Client: The target is a DUF424 domain-containing protein from Thermoprotei, and the binder is an 84-residue minibinder.

Target sequence: MIHLTEDLVYVKVHKTEEDESGFGSVVAVCDKDLLGRTFRENEVILTINAEFFEGFLTTLDEALEYIRRAAIAVLVGEKAVSKAVSEGLVHPEAVLTVEGIPHAQIVKV

Starting binder sequence: MRLRVELSPEVEELLRNNPRAAELFERFLKKFKALQELKAKYAGEEDPDVTLRVEPIALDPDASSYYLRATSSDGSGVPVLEIQ

A model of the two together, with the target as the first chain:
């Protein structure tokens, strides 16, 4: 159980009128331990806003299903971003890091 | 909100010469703007000022596909748009 909590992520679904996936059109995903934190590097500020990211807590595998179905996915954290990169959903050069924290967005067109 | 889009010369050329790429980029911009407005609502910001800088990701000289990286002034990493 303790090791499982280290692999958990928050998933929040933001539904819009253009949502055809059944899981919402914008999905915010962050590693569990990052919620509510702010990271700074030079002129770049990355804030993991709790109201935008704090939905339900789940596994990376379940979160991936939400990411695949969303029109837009916003990902923060090494676990969430690394999983998306390994699955071919995010190009590694599109990943921005702030204090070593990776951040990426997926916009399906 | 204010959205300023800054394209590198390579991206400007690509979009000018490739109607499909221009169409996909316009779709991307609509969704990106909607996302920024949603994030601003949750952050309590009434009039966010966002600059989006768009650059090419490394090109394979023998490939027919392109990847664009966009970086916003709020520090968010922005998705890759694959163009073929």
């Amino acid at each position: 159980m303790i090791h499982l909590t280290e692999d958990l992520v928050y998933v929040k679904v933001h539904k819009t009128e253009e949502d055809e996936s059944g899981f919402g059109s914008v999905v915010a995903v962050c590693d569990k331990d990052l919620l509510g934190r702010t990271f700074r590097e030079n002129e770049v500020i990355l804030t993991i806003n709790a109201e935008f990211f704090e939905g339900f807590l789940t596994t990376l595998d379940e979160a991936l299903e939400y990411i695949r179905r969303a029109a837009i996915a916003v990902l923060v954290g090494e676990k969430a971003v690394s999983k998306a990169v390994s699955e071919g959903l995010v190009h590694p050069e599109a990943v921005l890091t702030v204090e070593g924290i990776p951040h990426a967005q997926i916009v399906k067109v | 909100m204010r959205l300023r889009v800054e394209l590198s010369p390579e991206v400007e050329e690509l979009l000018r010469n490739n109607p499909r790429a221009a169409e996909l980029f316009e779709r991307f911009l609509k969704k990106f703007k909607a996302l920024q407005e949603l994030k601003a609502k949750y952050a309590g910001e009434e009039d966010p000022d966002v600059t989006l800088r768009v650059e090419p990701i490394a090109l394979d000289p023998d490939a027919s596909s392109y990847y664009l990286r966009a970086t916003s002034s709020d520090g968010s990493g922005v998705p890759v748009l694959e163009i073929q």

What is the site like?

Consultant: It is a largely hydrophobic strand surface, including target Val26, Ile72, Val74 and Val107, bordered by helices and loops. The binder's second helix lies across it, while its third and fourth strands meet target His91, Glu93 and Ala94. All structures and binding outcomes here are computed, not measured.

Client: I'll call the best design so far the incumbent. True or false: the K31H+S76A variant and the starting binder bind about equally?

Consultant: False; predicted binding is far worse. In binder helix 2, His31 keeps lysine's hydrogen bond to the target's Lys108 backbone but stops packing against that residue, perhaps for lack of reach. Binder loop position 76 only grazes the target either way. This pair alone cannot apportion the blame.

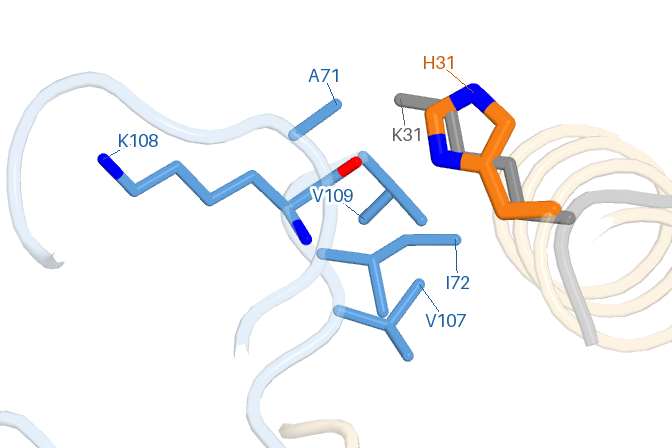
K31H near target Ile72, Val107 and Lys108, with the old side chain gray, the new one orange and target residues blue. These views use one predicted model apiece and draw its polar contacts as dashes; only those that persist from model to model count as bonds in the text.

Client: Does K39I tighten or loosen the modelled complex?

Consultant: Neither. Binder Ile39, in helix 2, rests against target Phe52 as lysine does, suggesting that either hydrocarbon surface suits the ring. Binder Ser76 gains a backbone hydrogen bond to target His103, without evident benefit.

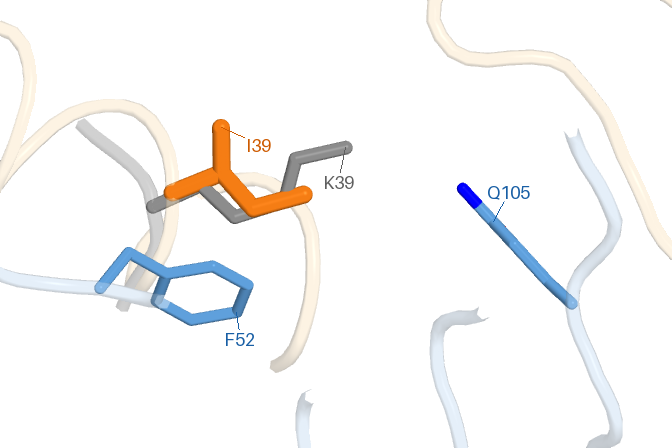
K39I beside target Phe52 and Gln105.

Client: Is the Y42R variant worse at binding than the incumbent?

Consultant: No, they're predicted to be comparable. In binder helix 2, arginine reproduces tyrosine's hydrogen bond to target His14 and its packing against His14, Glu51 and Phe52. Both offer a flat group capable of hydrogen bonding, which may explain the tolerance. The starting binder remains the incumbent.

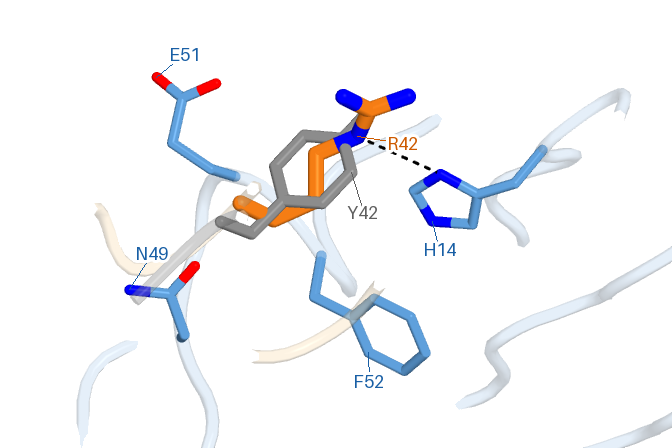
Y42R with target His14, Glu51 and Phe52.

Client: How would you characterise the impact of P79A on the bound state?

Consultant: The modelled bound state is stabilised, making this the incumbent. In binder strand 4, alanine gives up most of proline's contact with target Val107. However, binder Lys39 gains a hydrogen bond to target Gln105, and binder Arg69 a salt bridge with target Glu93. The backbone bond to target His103 passes from binder Gly77 to Ser76. Removing proline's constraint may let the strand settle better.

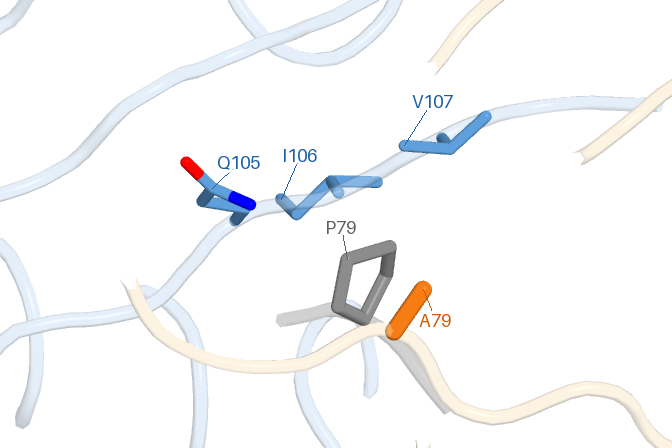
P79A alongside target Gln105, Ile106 and Val107.

Client: Which direction does binding move with K31M+L38F?

Consultant: Steeply downward, in the prediction. In binder helix 2, Met31 touches more target residues but cannot donate lysine's hydrogen bond to the target's Lys108 backbone. Binder Phe38 retains target His14 and Phe52 but loses leucine's contact with Val26. The salt bridge to target Glu93 also goes. Either substitution could be responsible.

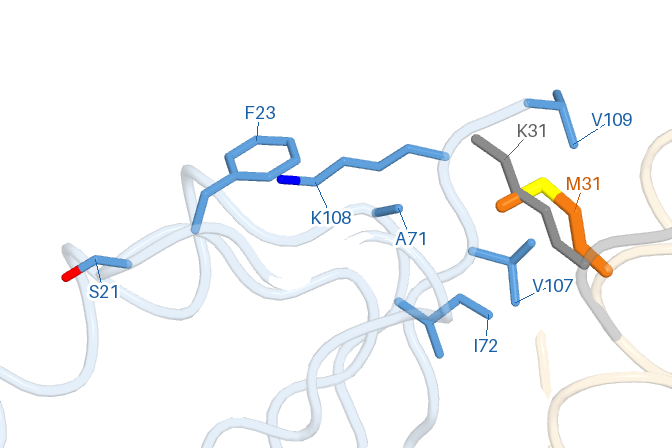
K31M among target Ala71, Ile72, Val107, Lys108 and Val109.

Client: Is binding lost with V78A?

Consultant: No, predicted binding improves, and the incumbent now carries P79A+V78A. Binder Ala78, in strand 4, keeps valine's packing against target Ala94 and Leu96 and adds a backbone-to-backbone hydrogen bond with Gln105. A smaller side chain plausibly lets the strands approach, although binder Ser76 loses its bond to target His103.

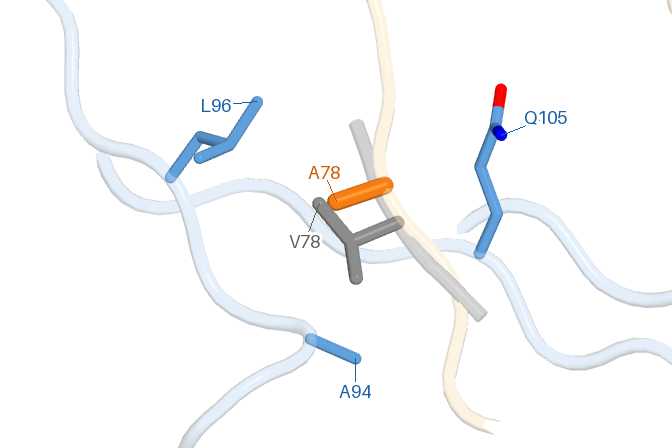
V78A with target Ala94, Leu96 and Gln105.

Client: True or false: R27F+G75A binds about as well as the incumbent?

Consultant: False; it is predicted to bind far worse. Binder Phe27, in helix 2, meets target Val109 as arginine does, and binder loop position 75 stays peripheral. Elsewhere, binder Phe28 loses target Val109, binder Ala78 loses target Ala94, and binder Arg69 stops packing against target Glu93. These scattered losses suggest a shifted fit.

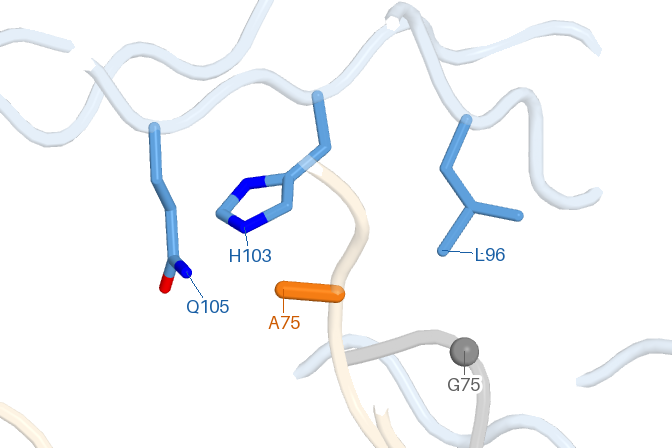
G75A near target Leu96, His103 and Gln105, with the old binder overlaid on the new pose.

Client: Does A78M+V80Y tighten or loosen the complex?

Consultant: It loosens the modelled complex greatly. Both binder strand 4 residues grow: Met78 adds target Val95, while Tyr80 trades target Glu93 for Leu89 and Val90, hydrogen bonding to the Leu89 backbone. Meanwhile, the binder's Phe28 and Lys31 lose target Val109 and Ile72, respectively. Extra bulk on the strand may unseat the helix.

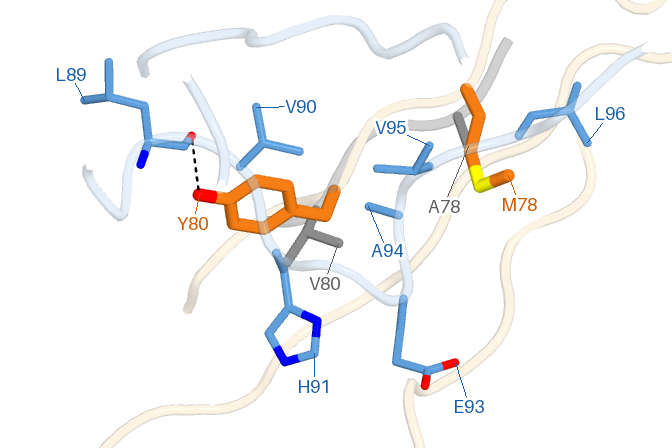
A78M+V80Y facing target Leu89, His91, Ala94, Val95 and Leu96.

Client: Is L35I worse at binding than the incumbent?

Consultant: No, the predictions are comparable, so the binder keeps Leu35 in helix 2. Isoleucine still covers target Ile72 and Val74, though it drops Gln105. The hydrophobic contacts, which either isomer supplies, seem to matter more.

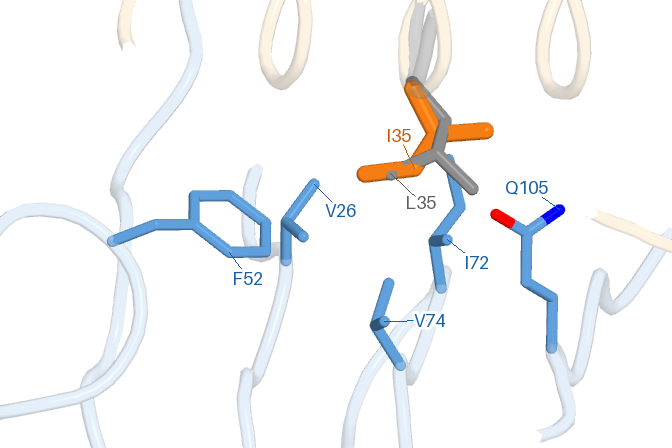
L35I near target Ile72, Val74 and Gln105.

Client: What does F28L+F32L do to the bound state?

Consultant: It strongly destabilises it in the model. In binder helix 2, Leu28 still meets target Val107 and Val109, and binder position 32 stays marginal. Binder Ala79 loses contact with target Gln105, but the contacts hardly explain so large a drop. The aromatic rings might support the binder's own fold.

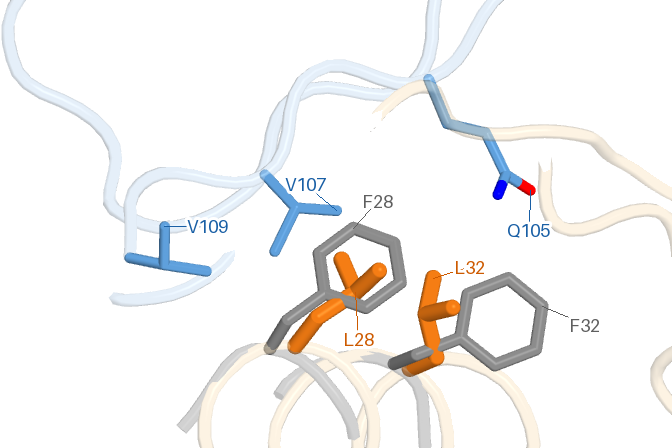
F28L+F32L beside target Gln105, Val107 and Val109.

Client: Which way does binding move with G75K?

Consultant: Nowhere; predicted binding stays flat. Binder Lys75 reaches from its loop to lie against target Val44, which glycine only skims. That peripheral contact apparently adds little, and glycine stays.

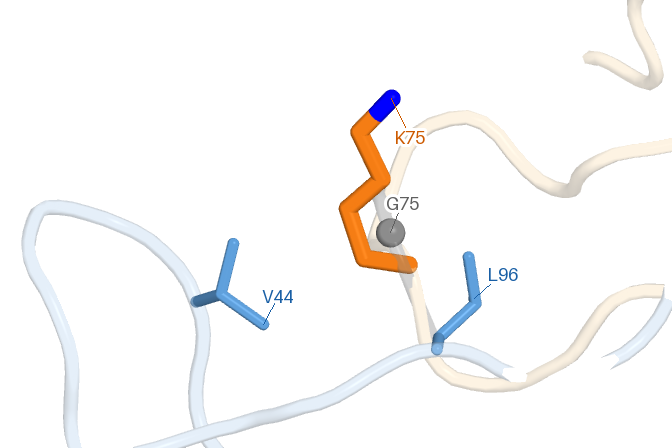
G75K with target Val44 and Leu96.

Client: Is binding lost with Y67P+S76A?

Consultant: Yes, predicted binding declines sharply. In binder strand 3, Pro67 loses tyrosine's contact with target His91, while binder Ala76 gains a backbone hydrogen bond to target His103. Binder Phe28, Ala79 and Val80 also shed contacts. Proline lacks a backbone amide hydrogen and may disrupt the strand, though it is not tested alone.

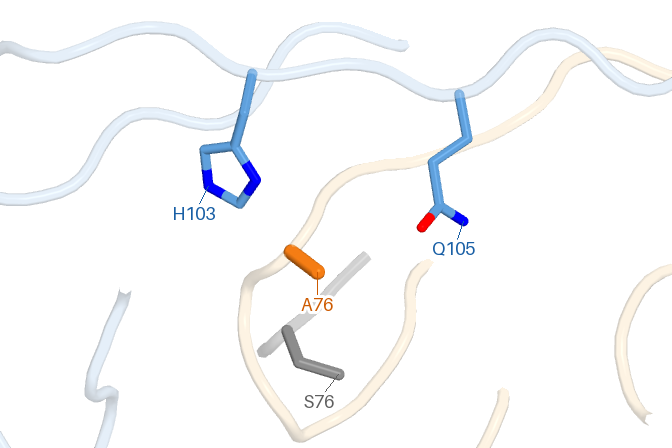
S76A near target His103 and Gln105.

Client: True or false: D74Y+V80F and the incumbent bind about equally?

Consultant: False; computed binding is far worse. Binder loop residue 74 loses its faint contact with target Val44. Binder Phe80 trades target Glu93 for Leu89 and Val90, as tyrosine does, and binder Ala78 loses target Leu96. An aromatic at binder position 80 looks suspect, but both examples include another substitution.

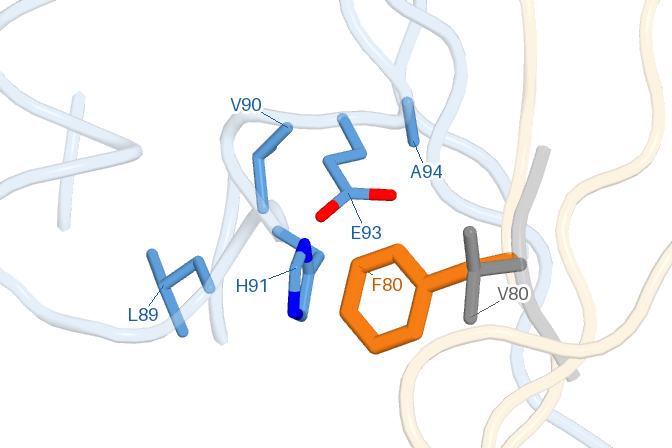
V80F among target Leu89, Val90, His91, Glu93 and Ala94.

Client: Does Y67R tighten or loosen the complex?

Consultant: Neither; modelled binding is about the same, and tyrosine stays. Binder Arg67 only brushes target His91, so tyrosine's packing there appears dispensable. That suggests the Y67P+S76A result involves more than losing this contact.

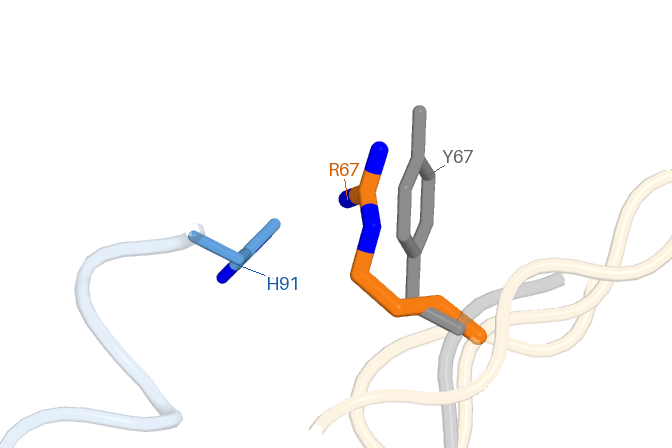
Y67R beside target His91.

Client: Is the S73A+G77S variant worse at binding than the incumbent?

Consultant: No, it's predicted to be better, and both substitutions carry forward. Binder loop position 73 has no persistent target contact before or after, and binder position 77, in strand 4, remains marginal. Binder Leu24 gains target Val109, while the binder's Ala78 backbone bond and Ala79 packing with target Gln105 disappear. These contacts don't explain the gain, and neither substitution can take sole credit.

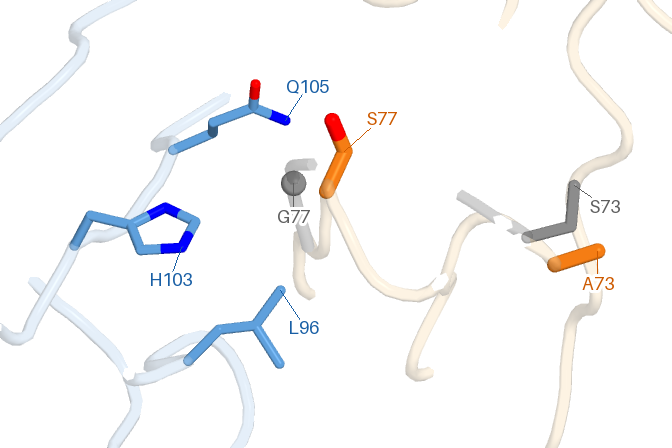
S73A+G77S with target Leu96, His103 and Gln105.

Client: How would you characterise the impact of S76A alone?

Consultant: The predicted stability is essentially unaltered, so serine stays. Either binder loop residue just grazes target Val44, Leu96 and His103, although binder Ser77 gains a hydrogen bond to target Gln105. This points toward K31H and Y67P as the costly members of the earlier pairs, with the caveat that the background differs.

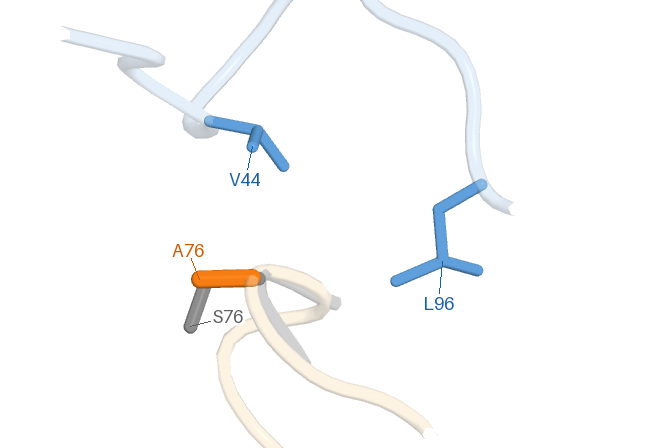
S76A near target Val44 and Leu96.

Client: Which direction does binding move with R69K?

Consultant: It stays level in the prediction, and arginine is retained. Binder Lys69, in strand 3, preserves the packing and salt bridge with target Glu93 and the hydrogen bond to its backbone. Either long, positive side chain seems sufficient.

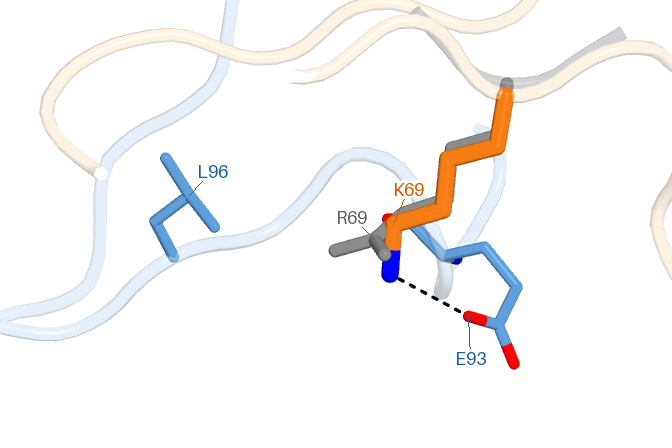
R69K beside target Glu93 and Leu96.

Client: Is binding lost with V80L?

Consultant: Yes, predicted binding declines. Binder Leu80 keeps target His91 and Ala94 but loses Glu93. Binder Leu59 replaces Tyr67 against target His91, and binder Leu24 and Arg69 lose packing. Even modest enlargement costs something here, suggesting that compact, strand-favouring valine fits best, consistent with both aromatic variants.

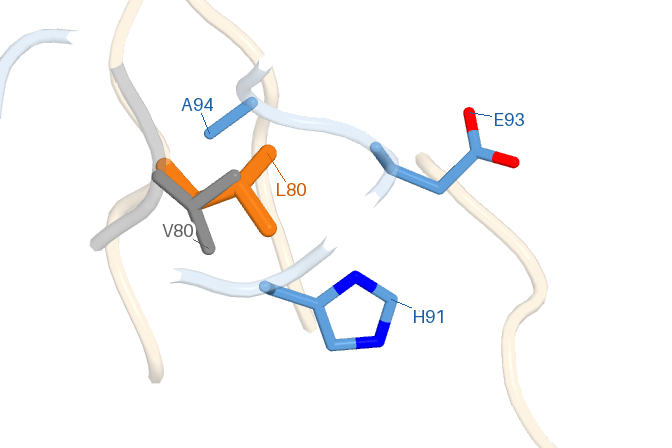
V80L against target His91, Glu93 and Ala94.

Client: Which design is best overall?

Consultant: The one carrying S73A+G77S+V78A+P79A. It is predicted to bind far better than the starting binder, with a confidently modelled interface.

Final binder sequence: MRLRVELSPEVEELLRNNPRAAELFERFLKKFKALQELKAKYAGEEDPDVTLRVEPIALDPDASSYYLRATSADGSSAAVLEIQ

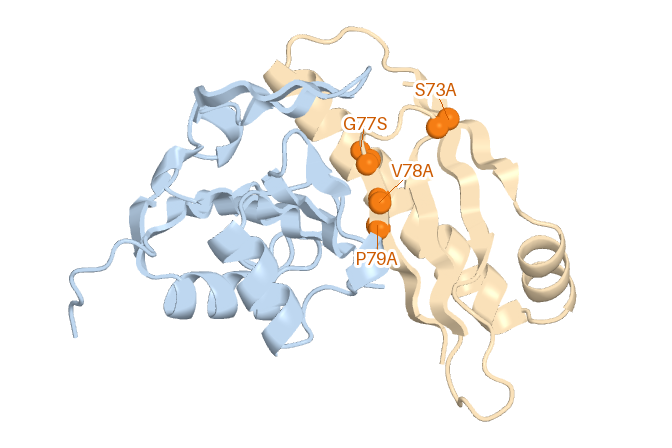
The whole final complex, with the target pale blue, the binder pale orange and side chains that differ from the start as orange spheres.

Client: What does this target want from a binder?

Consultant: The predictions favour a helix that lays hydrophobic side chains across the site: binder Phe28 on target Val107 and Val109, leucine or isoleucine at binder 35 on target Ile72 and Val74, and binder Leu38 on target Val26 and Phe52. Polar contacts flank these: binder Lys31 to the target's Lys108 backbone, tyrosine or arginine at binder 42 to target His14, and arginine or lysine at binder 69 to target Glu93.

On the binder's fourth strand they favour small residues, with alanine at 78 and 79 and valine at 80, plus Ser77 together with loop residue Ala73. They argue against enlarging binder position 80 and against proline at 79 or, probably, 67. Replacing binder Arg27, Lys31, Leu38 or the Phe28 and Phe32 pair also looks risky, though that evidence comes only from paired substitutions.